Side-chain edits in a minibinder against a DUF4376 domain-containing protein

The target is a DUF4376 domain-containing protein, represented by this sequence: MKKKLMDMYKSGVVEASGLFKAAVRGWITIADVAEILGDENATETVRTAKLAEISRMCNVTIESGVDVQIGDRIDHFNLSNNDQNNIDSLFKVVELGGTEYIYQADGGKCSVYSAEEITSIYVTAQRHITKNTAYHNALKQYVNSLSDVDEISAVKYGDELPAPYKEELLTKLAVAEEQMQVILNRIGVYKES

The starting design is an 84-residue minibinder: SPKFTAEEVEENFIAGIQEVGINKPTLSLSEFRKILAIMKRDMPGMTDDDAKRLDKVISKLHKEKGPEVAVKDVQAAVIDFFMQ

Folding the sequences together gives this model.
């Protein structure tokens, strides 16, 4: 693939934007794009593209959603922006003292959920979003610390962070969890985790 | 009448596999859901309802076959969903 795209670029059949689109598709690496372009500032080109990649993968990972234990079954909730808004709205009704809610888990089946179950859905979704946004920010800091084109290009969303980035992430997640517990204790609906 | 050709569906599914970085002949349901989010992003006309219905189909496939399902079987089920 790389050789074909290089020949196409040199012949003018493909422009730089096409090379980056191929890299987003995973057909070539971001380092391959920099090599084909002959870019004198290859490190910053690769860094910019990698930061965009990890941002896209963060969004994909959040939107792919969460599994929540509902009695004896596991229901799945994708987390598009609309799904997040719907779950937030249901949780506000729980905060106001509602007791039962109709909501549609992924798979097209409407179910009646208790306030406790809606709280569990909300908490699980918020932990997933917080974990991924905090991880994403830490991974960006790590990518910005690298100077080697091949090292930057090789970073993938989901990689284990090296210290000190891992330690900073874990500290931030612990603070976020403390805040979640304060909120849950205040409303008195859900205390166990 | 299908919103997408079989070729469009296959191309976007394969692109999703490549973007997620799947390097094995099987998929977990979690990996499929990342591919599904990519397909929804990249396929104009694919609605939230389409994505939810497809999720149900592939979830059932994993229930029947196990936590890891052959990529070819998932691909066939995805194409069949859109060709109906």
């Amino acid at each position: 693939m790389k050789k074909k795209l290089m020949d196409m670029y040199k012949s003018g059949v493909v422009e730089a934007s096409g090379l980056f689109k191929a890299a987003v598709r995973g057909w070539i690496t971001i380092a391959d794009v920099a090599e084909i372009l002959g870019d004198e500032n290859a490190t910053e080109t690769v860094r910019t593209a990698k930061l965009a990649e990890i941002s896209r993968m963060c969004n994909v990972t959040i939107e792919s959603g969460v599994d929540v234990q509902i009695g004896d079954r596991i229901d799945h909730f994708n987390l598009s922006n609309n799904d997040q808004n719907n779950i937030d709205s249901l949780f506000k009704v729980v905060e106001l003292g509602g007791t039962e809610y109709i909501y549609q888990a992924d798979g097209g089946k409407c179910s009646v959920y208790s306030a406790e179950e809606i709280t569990s859905i909300y908490v699980t979704a918020q932990r997933h979003i917080t974990k991924n946004t905090a991880y994403h920010n830490a991974l960006k800091q790590y990518v910005n610390s690298l100077s080697d084109v091949d090292e930057i290009s090789a970073v993938k969303y989901g990689d284990e962070l090296p210290a000190p980035y891992k330690e900073e992430l874990l500290t931030k997640l612990a603070v976020a969890e403390e805040q979640m517990q304060v909120i849950l204790n205040r409303i008195g609906v859900y205390k166990e985790s | 009448s299908p919103k997408f050709t079989a070729e469009e569906v296959e191309e976007n599914f394969i692109a999703g596999i490549q973007e997620v970085g799947i390097n094995k002949p099987t998929l977990s349901l979690s990996e499929f859901r990342k591919i599904l989010a990519i397909m929804k992003r990249d396929m104009p006309g694919m609605t939230d309802d389409d994505a939810k219905r497809l999720d149900k189909v592939i979830s059932k496939l994993h229930k029947e076959k196990g936590p890891e399902v052959a990529v070819k079987d998932v691909q066939a089920a995805v194409i069949d969903f859109f060709m109906q």

All structures and changes in binding described here are computational predictions rather than experimental observations.

The first variant carries Asn12Asp in helix 1 of the binder, where the asparagine has no stable contact with the target. Predicted affinity decreases, and the starting design remains the current lead. The variant cannot be placed reliably on the target, so the contacts do not explain the cost of exchanging this amide for an acid.

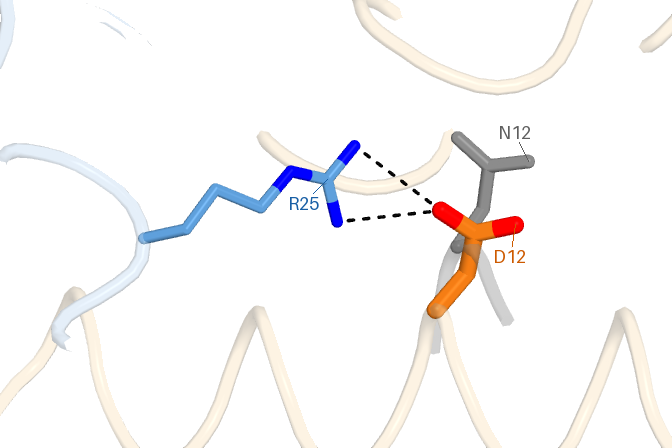
Asn12Asp is shown with target Arg25, with the old side chain in gray, the new one in orange and the target residue in blue. Dashes in these pictures mark polar contacts in a single prediction; a bond that most other predictions lack is treated as absent in the text.

In helix 2, Arg33Asn replaces an arginine that forms a salt bridge with target Asp67, lies against Ser64 and His76, and hydrogen bonds to that histidine. Computed binding goes down, and the edit is dropped. No dependable binding mode emerges, plausibly because a short, neutral amide supplies neither the reach nor the charged head of arginine.

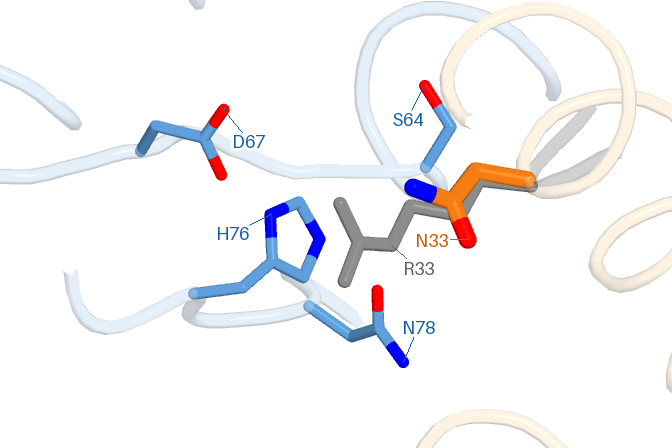
Arg33Asn is overlaid on the earlier design's pose, with target Ser64, Asp67, His76 and Asn78.

Further along helix 2, Arg41Gln alters a residue whose positive charge sits close to that of target Arg56. Predicted affinity increases markedly, making this variant the current lead. The glutamine hydrogen bonds to Arg56. Binder Asp42 also gains a salt bridge to that arginine, binder Glu19 meets target Met57, and binder Asp55 hydrogen bonds to target Asn78. Meanwhile, binder Arg33 loses its salt bridge and hydrogen bond, and binder Lys34 leaves target Thr61. Relief of charge repulsion may help in this setting, although the gain could owe as much to the wider rearrangement.

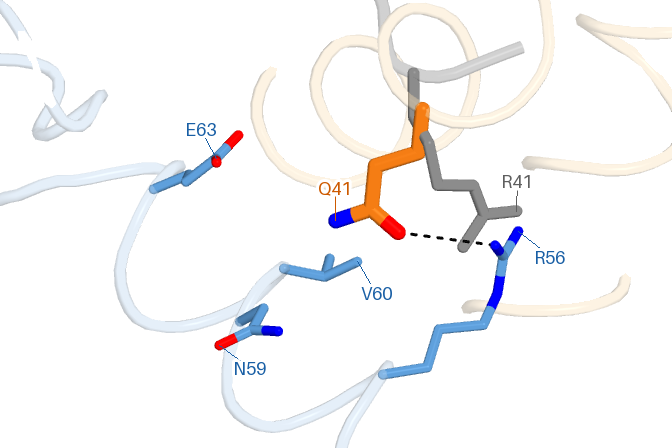
Arg41Gln is shown with target Arg56, Asn59, Val60 and Glu63.

Lys34Leu changes a helix 2 lysine that now rests only on target Val60. Computed binding goes up, and the edit joins Gln41 in the current lead. The leucine contacts target Val60, Thr61 and Ser64, although binder Asp55 loses its hydrogen bond to target Asn78. A compact, branched hydrocarbon probably fits this uncharged patch of helix better than a flexible, charged chain does.

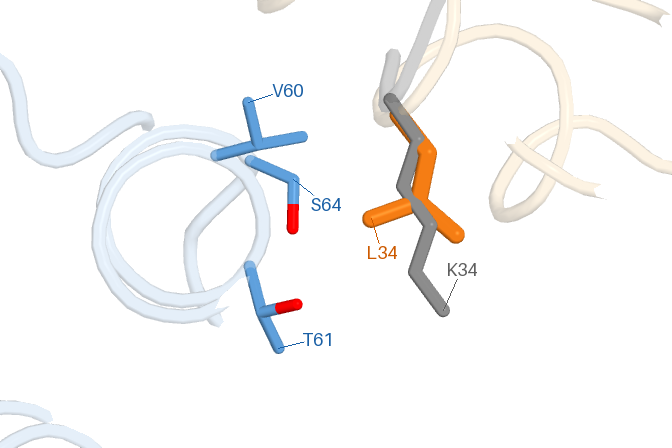
Lys34Leu is shown with target Val60, Thr61 and Ser64.

Arg33Glu reverses the charge of a binder residue that, in the current lead, lies against target His76. The result is a large decrease in predicted affinity, and arginine stays. The variant has no well-defined position on the target. A carboxylate may be poorly tolerated near target Asp67, and the arginine's contact with the histidine is also forfeited.

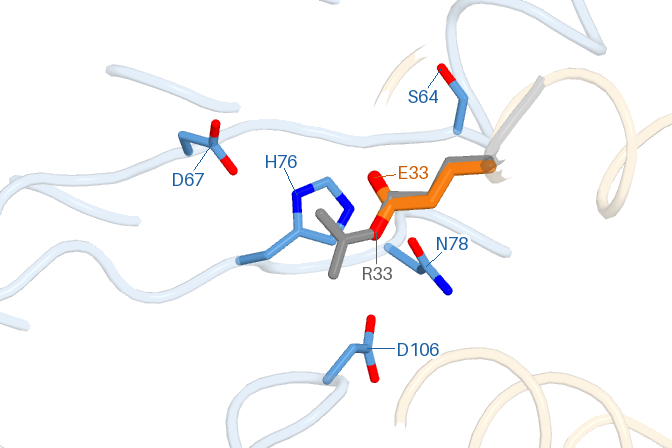
Arg33Glu is overlaid on the earlier design's pose, with target Ser64, Asp67, His76, Asn78 and Asp106.

In helix 1, Glu19Arg replaces a glutamate that forms a salt bridge with target Arg56 and leans on Met57. Computed binding goes down sharply, so the edit is discarded. The modelled complex is too uncertain to assign new contacts, but turning an attraction to Arg56 into a repulsion is a likely cause.

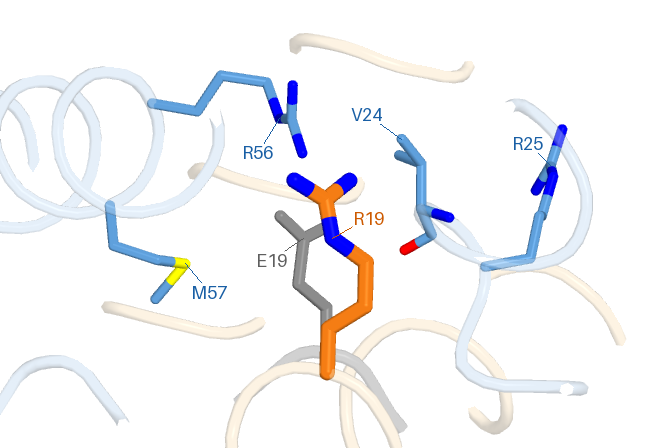
Glu19Arg is shown with target Val24, Arg25, Arg56 and Met57.

Glu19Asp shortens the same side chain, the partner of target Arg56 and Met57, while keeping its charge. Predicted affinity decreases, and glutamate is retained. The aspartate forms salt bridges with target Arg25 and Arg56 but no longer reaches Met57. Charge alone therefore seems insufficient, and the extra methylene of glutamate may provide useful nonpolar contact.

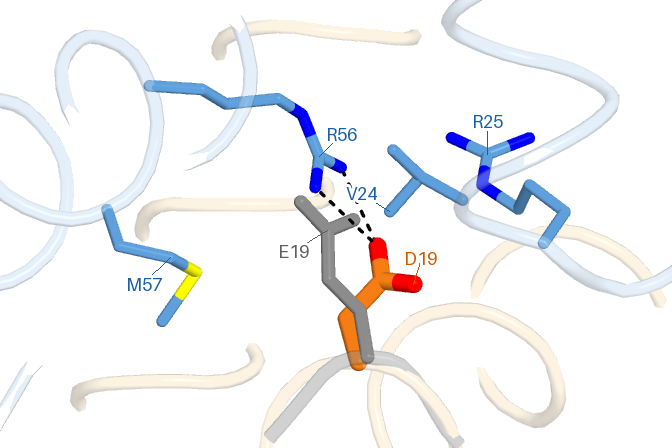
Glu19Asp is shown with target Val24, Arg25, Arg56 and Met57.

The helix 3 edit Asp48Gln replaces an aspartate that hydrogen bonds to target Asn82. With this change computed binding goes down, and the current lead stands. The glutamine hydrogen bonds to target Ser80 and Asp83 instead. These contacts look reasonable and do not readily account for the loss, though the shorter side chain may fit better here.

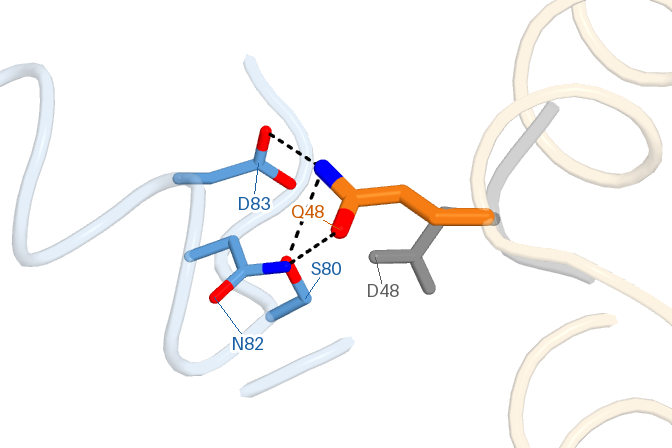
Asp48Gln is shown with target Ser80, Asn82 and Asp83.

Lys40Thr alters a helix 2 lysine that only grazes target Ser80. Predicted affinity decreases steeply, and the edit is not kept. The threonine finds no lasting partner, the binder shifts on the target, and binder Leu34 loses contact with target Ser64. Threonine is β-branched and less favorable in helices, so it may disturb a helix that carries much of the interface.

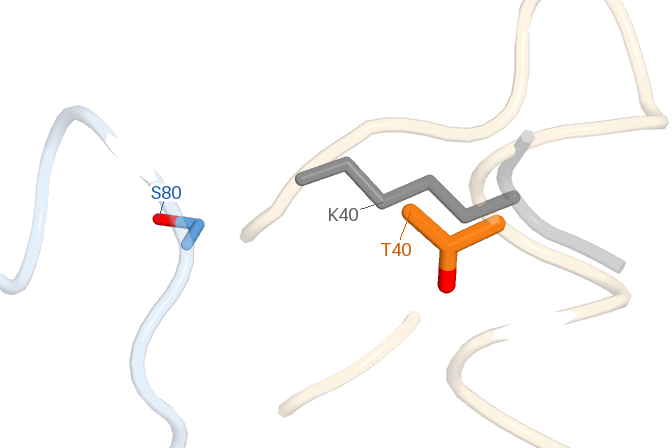
Lys40Thr is shown with target Ser80.

In helix 3, Ser59Lys lengthens a residue that has no persistent contact with the target. Computed binding goes down, leaving serine in place. The lysine brushes target Ile74, and binder Lys52 gains contact with target Asp106. Neither change explains the result.

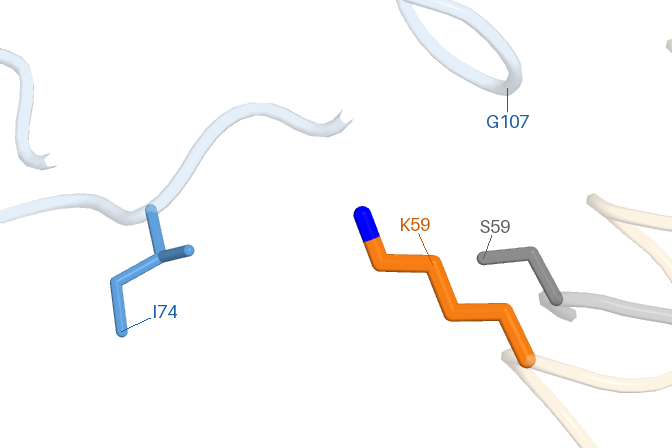
Ser59Lys is shown with target Ile74 and Gly107.

Asp55Ser, also in helix 3, replaces an aspartate in only glancing contact with target His76, Asn78, Asp106 and Gly107. Predicted affinity is essentially unchanged, and the current lead is kept. The serine makes no consistent contact, which suggests that the aspartate contributes little on balance.

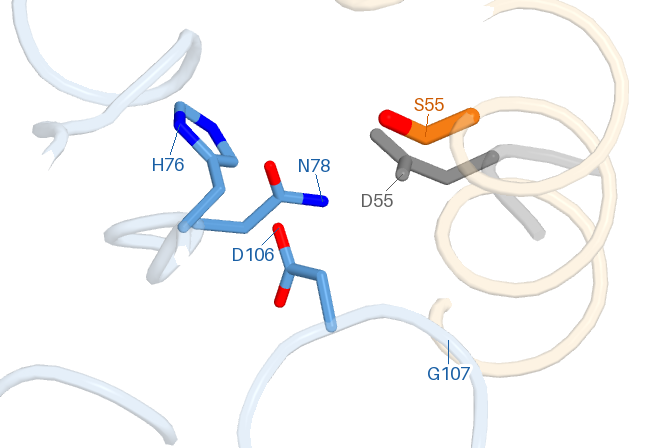
Asp55Ser is shown with target His76, Asn78, Asp106 and Gly107.

Arg33Lys exchanges the helix 2 arginine resting on target His76 for another positively charged residue. Computed binding goes down substantially, and the edit is rejected. As with asparagine and glutamate, no trustworthy arrangement of the complex is found. The position appears to need more than positive charge, perhaps the flat guanidinium group, which can lie against a histidine ring and donate hydrogen bonds.

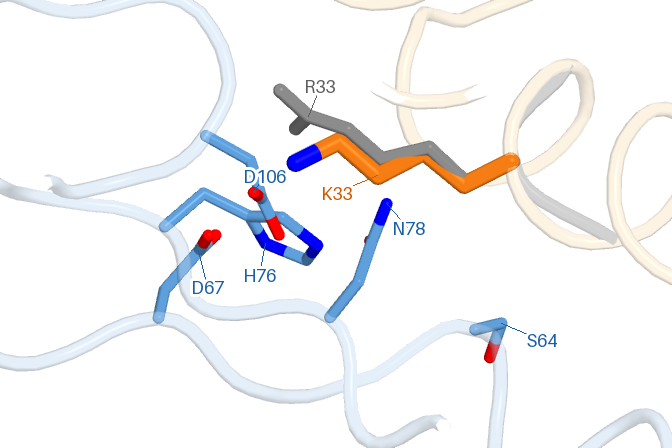
Arg33Lys is overlaid on the earlier design's pose, with target Ser64, Asp67, His76, Asn78 and Asp106.

Asp55His puts a ring where the binder's aspartate skims target His76, Asn78, Asp106 and Gly107. Computed binding stays about level, so the edit is not adopted. The histidine settles against target His76 and binder Lys52 meets target Asp106, while binder Leu34 parts from target Ser64. These gains and losses may roughly cancel.

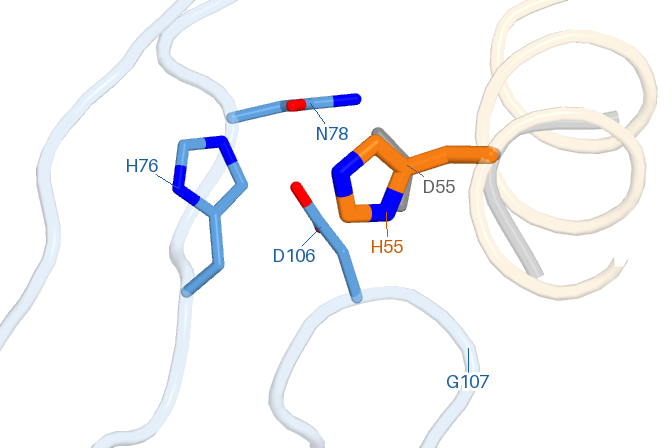
Asp55His is shown with target His76, Asn78, Asp106 and Gly107.

Leu34Tyr enlarges the helix 2 residue that covers target Val60, Thr61 and Ser64. A large decrease in predicted affinity follows, and leucine remains. The tyrosine still contacts Val60 and Thr61 and adds a hydrogen bond to the latter, but it misses Ser64, and binder Gln41 loses its hydrogen bond to target Arg56. The ring is probably too bulky to let the rest of the helix sit well.

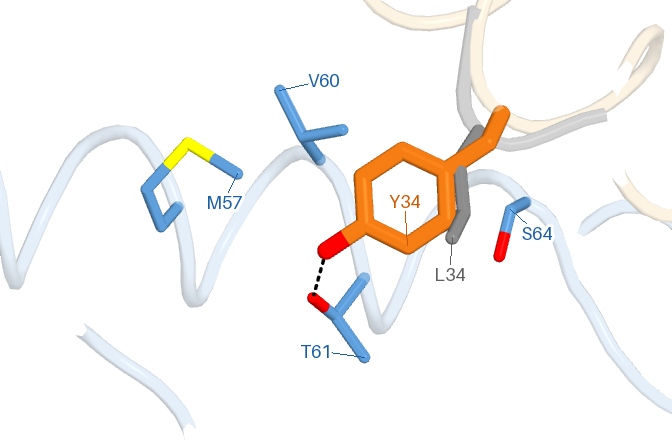
Leu34Tyr is shown with target Met57, Val60, Thr61 and Ser64.

Gln41Arg restores the starting residue in place of the glutamine that hydrogen bonds to target Arg56. Predicted affinity hardly moves, and the current lead keeps glutamine. The arginine again lies near Arg56, but now also forms a salt bridge with target Glu63, which may offset the repulsion. The large effect of the opposite edit thus seems to depend on context, since it arises with Lys34 in the binder and this variant has Leu34.

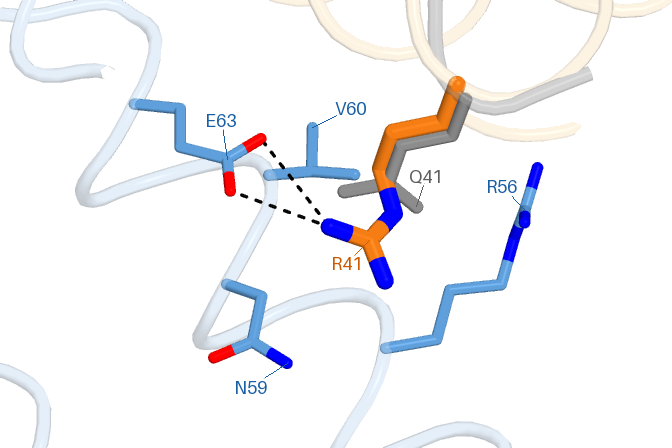
Gln41Arg is shown with target Arg56, Asn59, Val60 and Glu63.

Glu19Asn both shortens and neutralizes the helix 1 residue that engages target Arg56 and Met57. Computed binding goes down, and the edit is set aside. The asparagine trades those contacts for a hydrogen bond to the backbone of target Val24, and binder Gln41 loses its bond to Arg56. Together with the arginine and aspartate variants, this suggests that length and negative charge both matter.

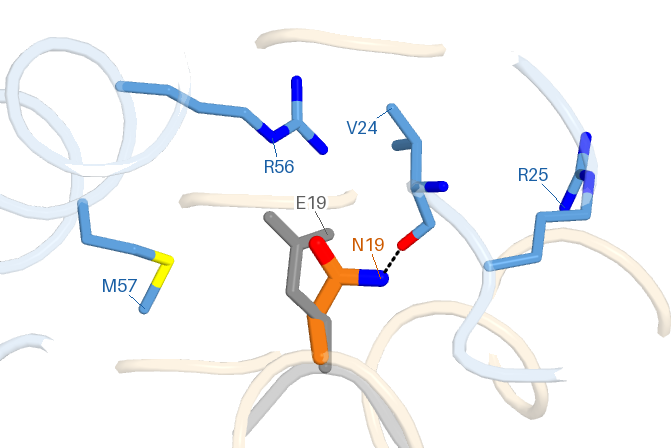
Glu19Asn is shown with target Val24, Arg25, Arg56 and Met57.

Asp55Asn substitutes an amide for the helix 3 carboxylate that sits loosely by target His76, Asn78, Asp106 and Gly107. Predicted affinity increases, and the variant becomes the current lead. The asparagine hydrogen bonds to Asn78 and Asp106. Elsewhere, binder Ala37 takes over from Leu34 against target Ser64, binder Lys52 gains contact with target Asp106, and binder Asp48 loses its bond to target Asn82. Serine and histidine also remove the negative charge without benefit, so the gain probably comes from an amide well placed to donate and accept hydrogen bonds.

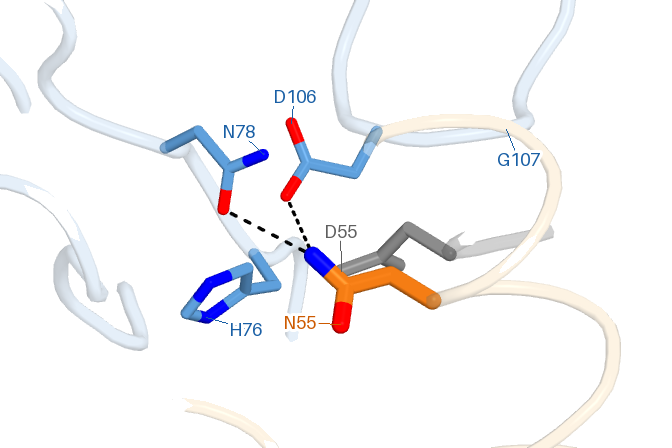
Asp55Asn is shown with target His76, Asn78, Asp106 and Gly107.

Lys52Asn changes a helix 3 lysine that forms a salt bridge with target Asp83, lies against Asp106 and shares a backbone hydrogen bond with Gly107. Computed binding goes down greatly, and lysine is retained. The asparagine hydrogen bonds to target Asn78 instead. Target Arg25 gains a salt bridge with binder Glu11 but loses its hydrogen bond to binder Asn12 and its salt bridge with binder Asp42, while binder Asp48 loses a hydrogen bond to target Ser80. The long, charged lysine probably anchors helix 3 in a way that supports distant contacts.

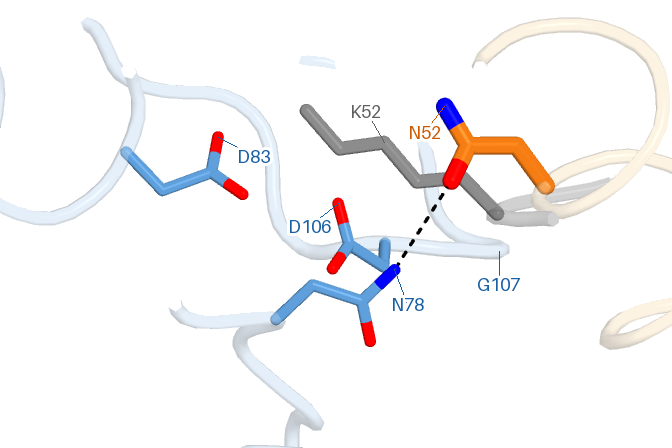
Lys52Asn is shown with target Asn78, Asp83, Asp106 and Gly107.

The best design overall is Lys34Leu/Arg41Gln/Asp55Asn, which has a confidently modelled interface and a much higher predicted affinity than the start. Its sequence is: SPKFTAEEVEENFIAGIQEVGINKPTLSLSEFRLILAIMKQDMPGMTDDDAKRLNKVISKLHKEKGPEVAVKDVQAAVIDFFMQ

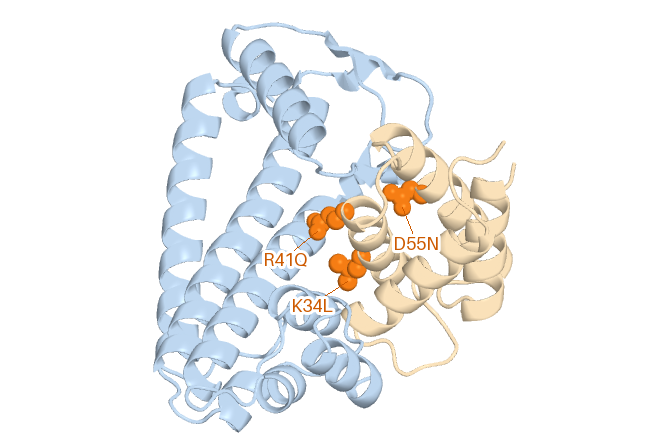
The whole final complex is shown with the target in pale blue, the binder in pale orange and the side chains of Lys34Leu/Arg41Gln/Asp55Asn as orange spheres.

The predictions favor a binder that covers the target helix around Val60, Thr61 and Ser64 with small or medium nonpolar side chains, here Leu34, Ala37 and Ile38 of helix 2. Beside them, binder position 33 needs arginine against target His76 and Asp67. The basic target residues Arg25 and Arg56 are well served by the binder's acids and amides, namely Asn12, Glu19, Gln41 and Asp42, with Glu19 long enough to reach target Met57 as well. On helix 3, the predictions prefer Lys52 paired with target Asp83, and Asn55 hydrogen bonded to target Asn78 and Asp106. Binder Asp48 and Lys56 add hydrogen bonds to target Ser80 and the Gly107 backbone, respectively.

The same predictions argue against replacing binder Arg33, even with lysine, shortening Glu19 or reversing its charge, enlarging Leu34 to tyrosine, placing threonine at position 40, or giving up the Lys52 salt bridge. Asn12Asp, Asp48Gln and Ser59Lys are also disfavored, for less evident reasons. Arginine at binder position 41 is tolerated in the Leu34 background but offers no predicted advantage over glutamine.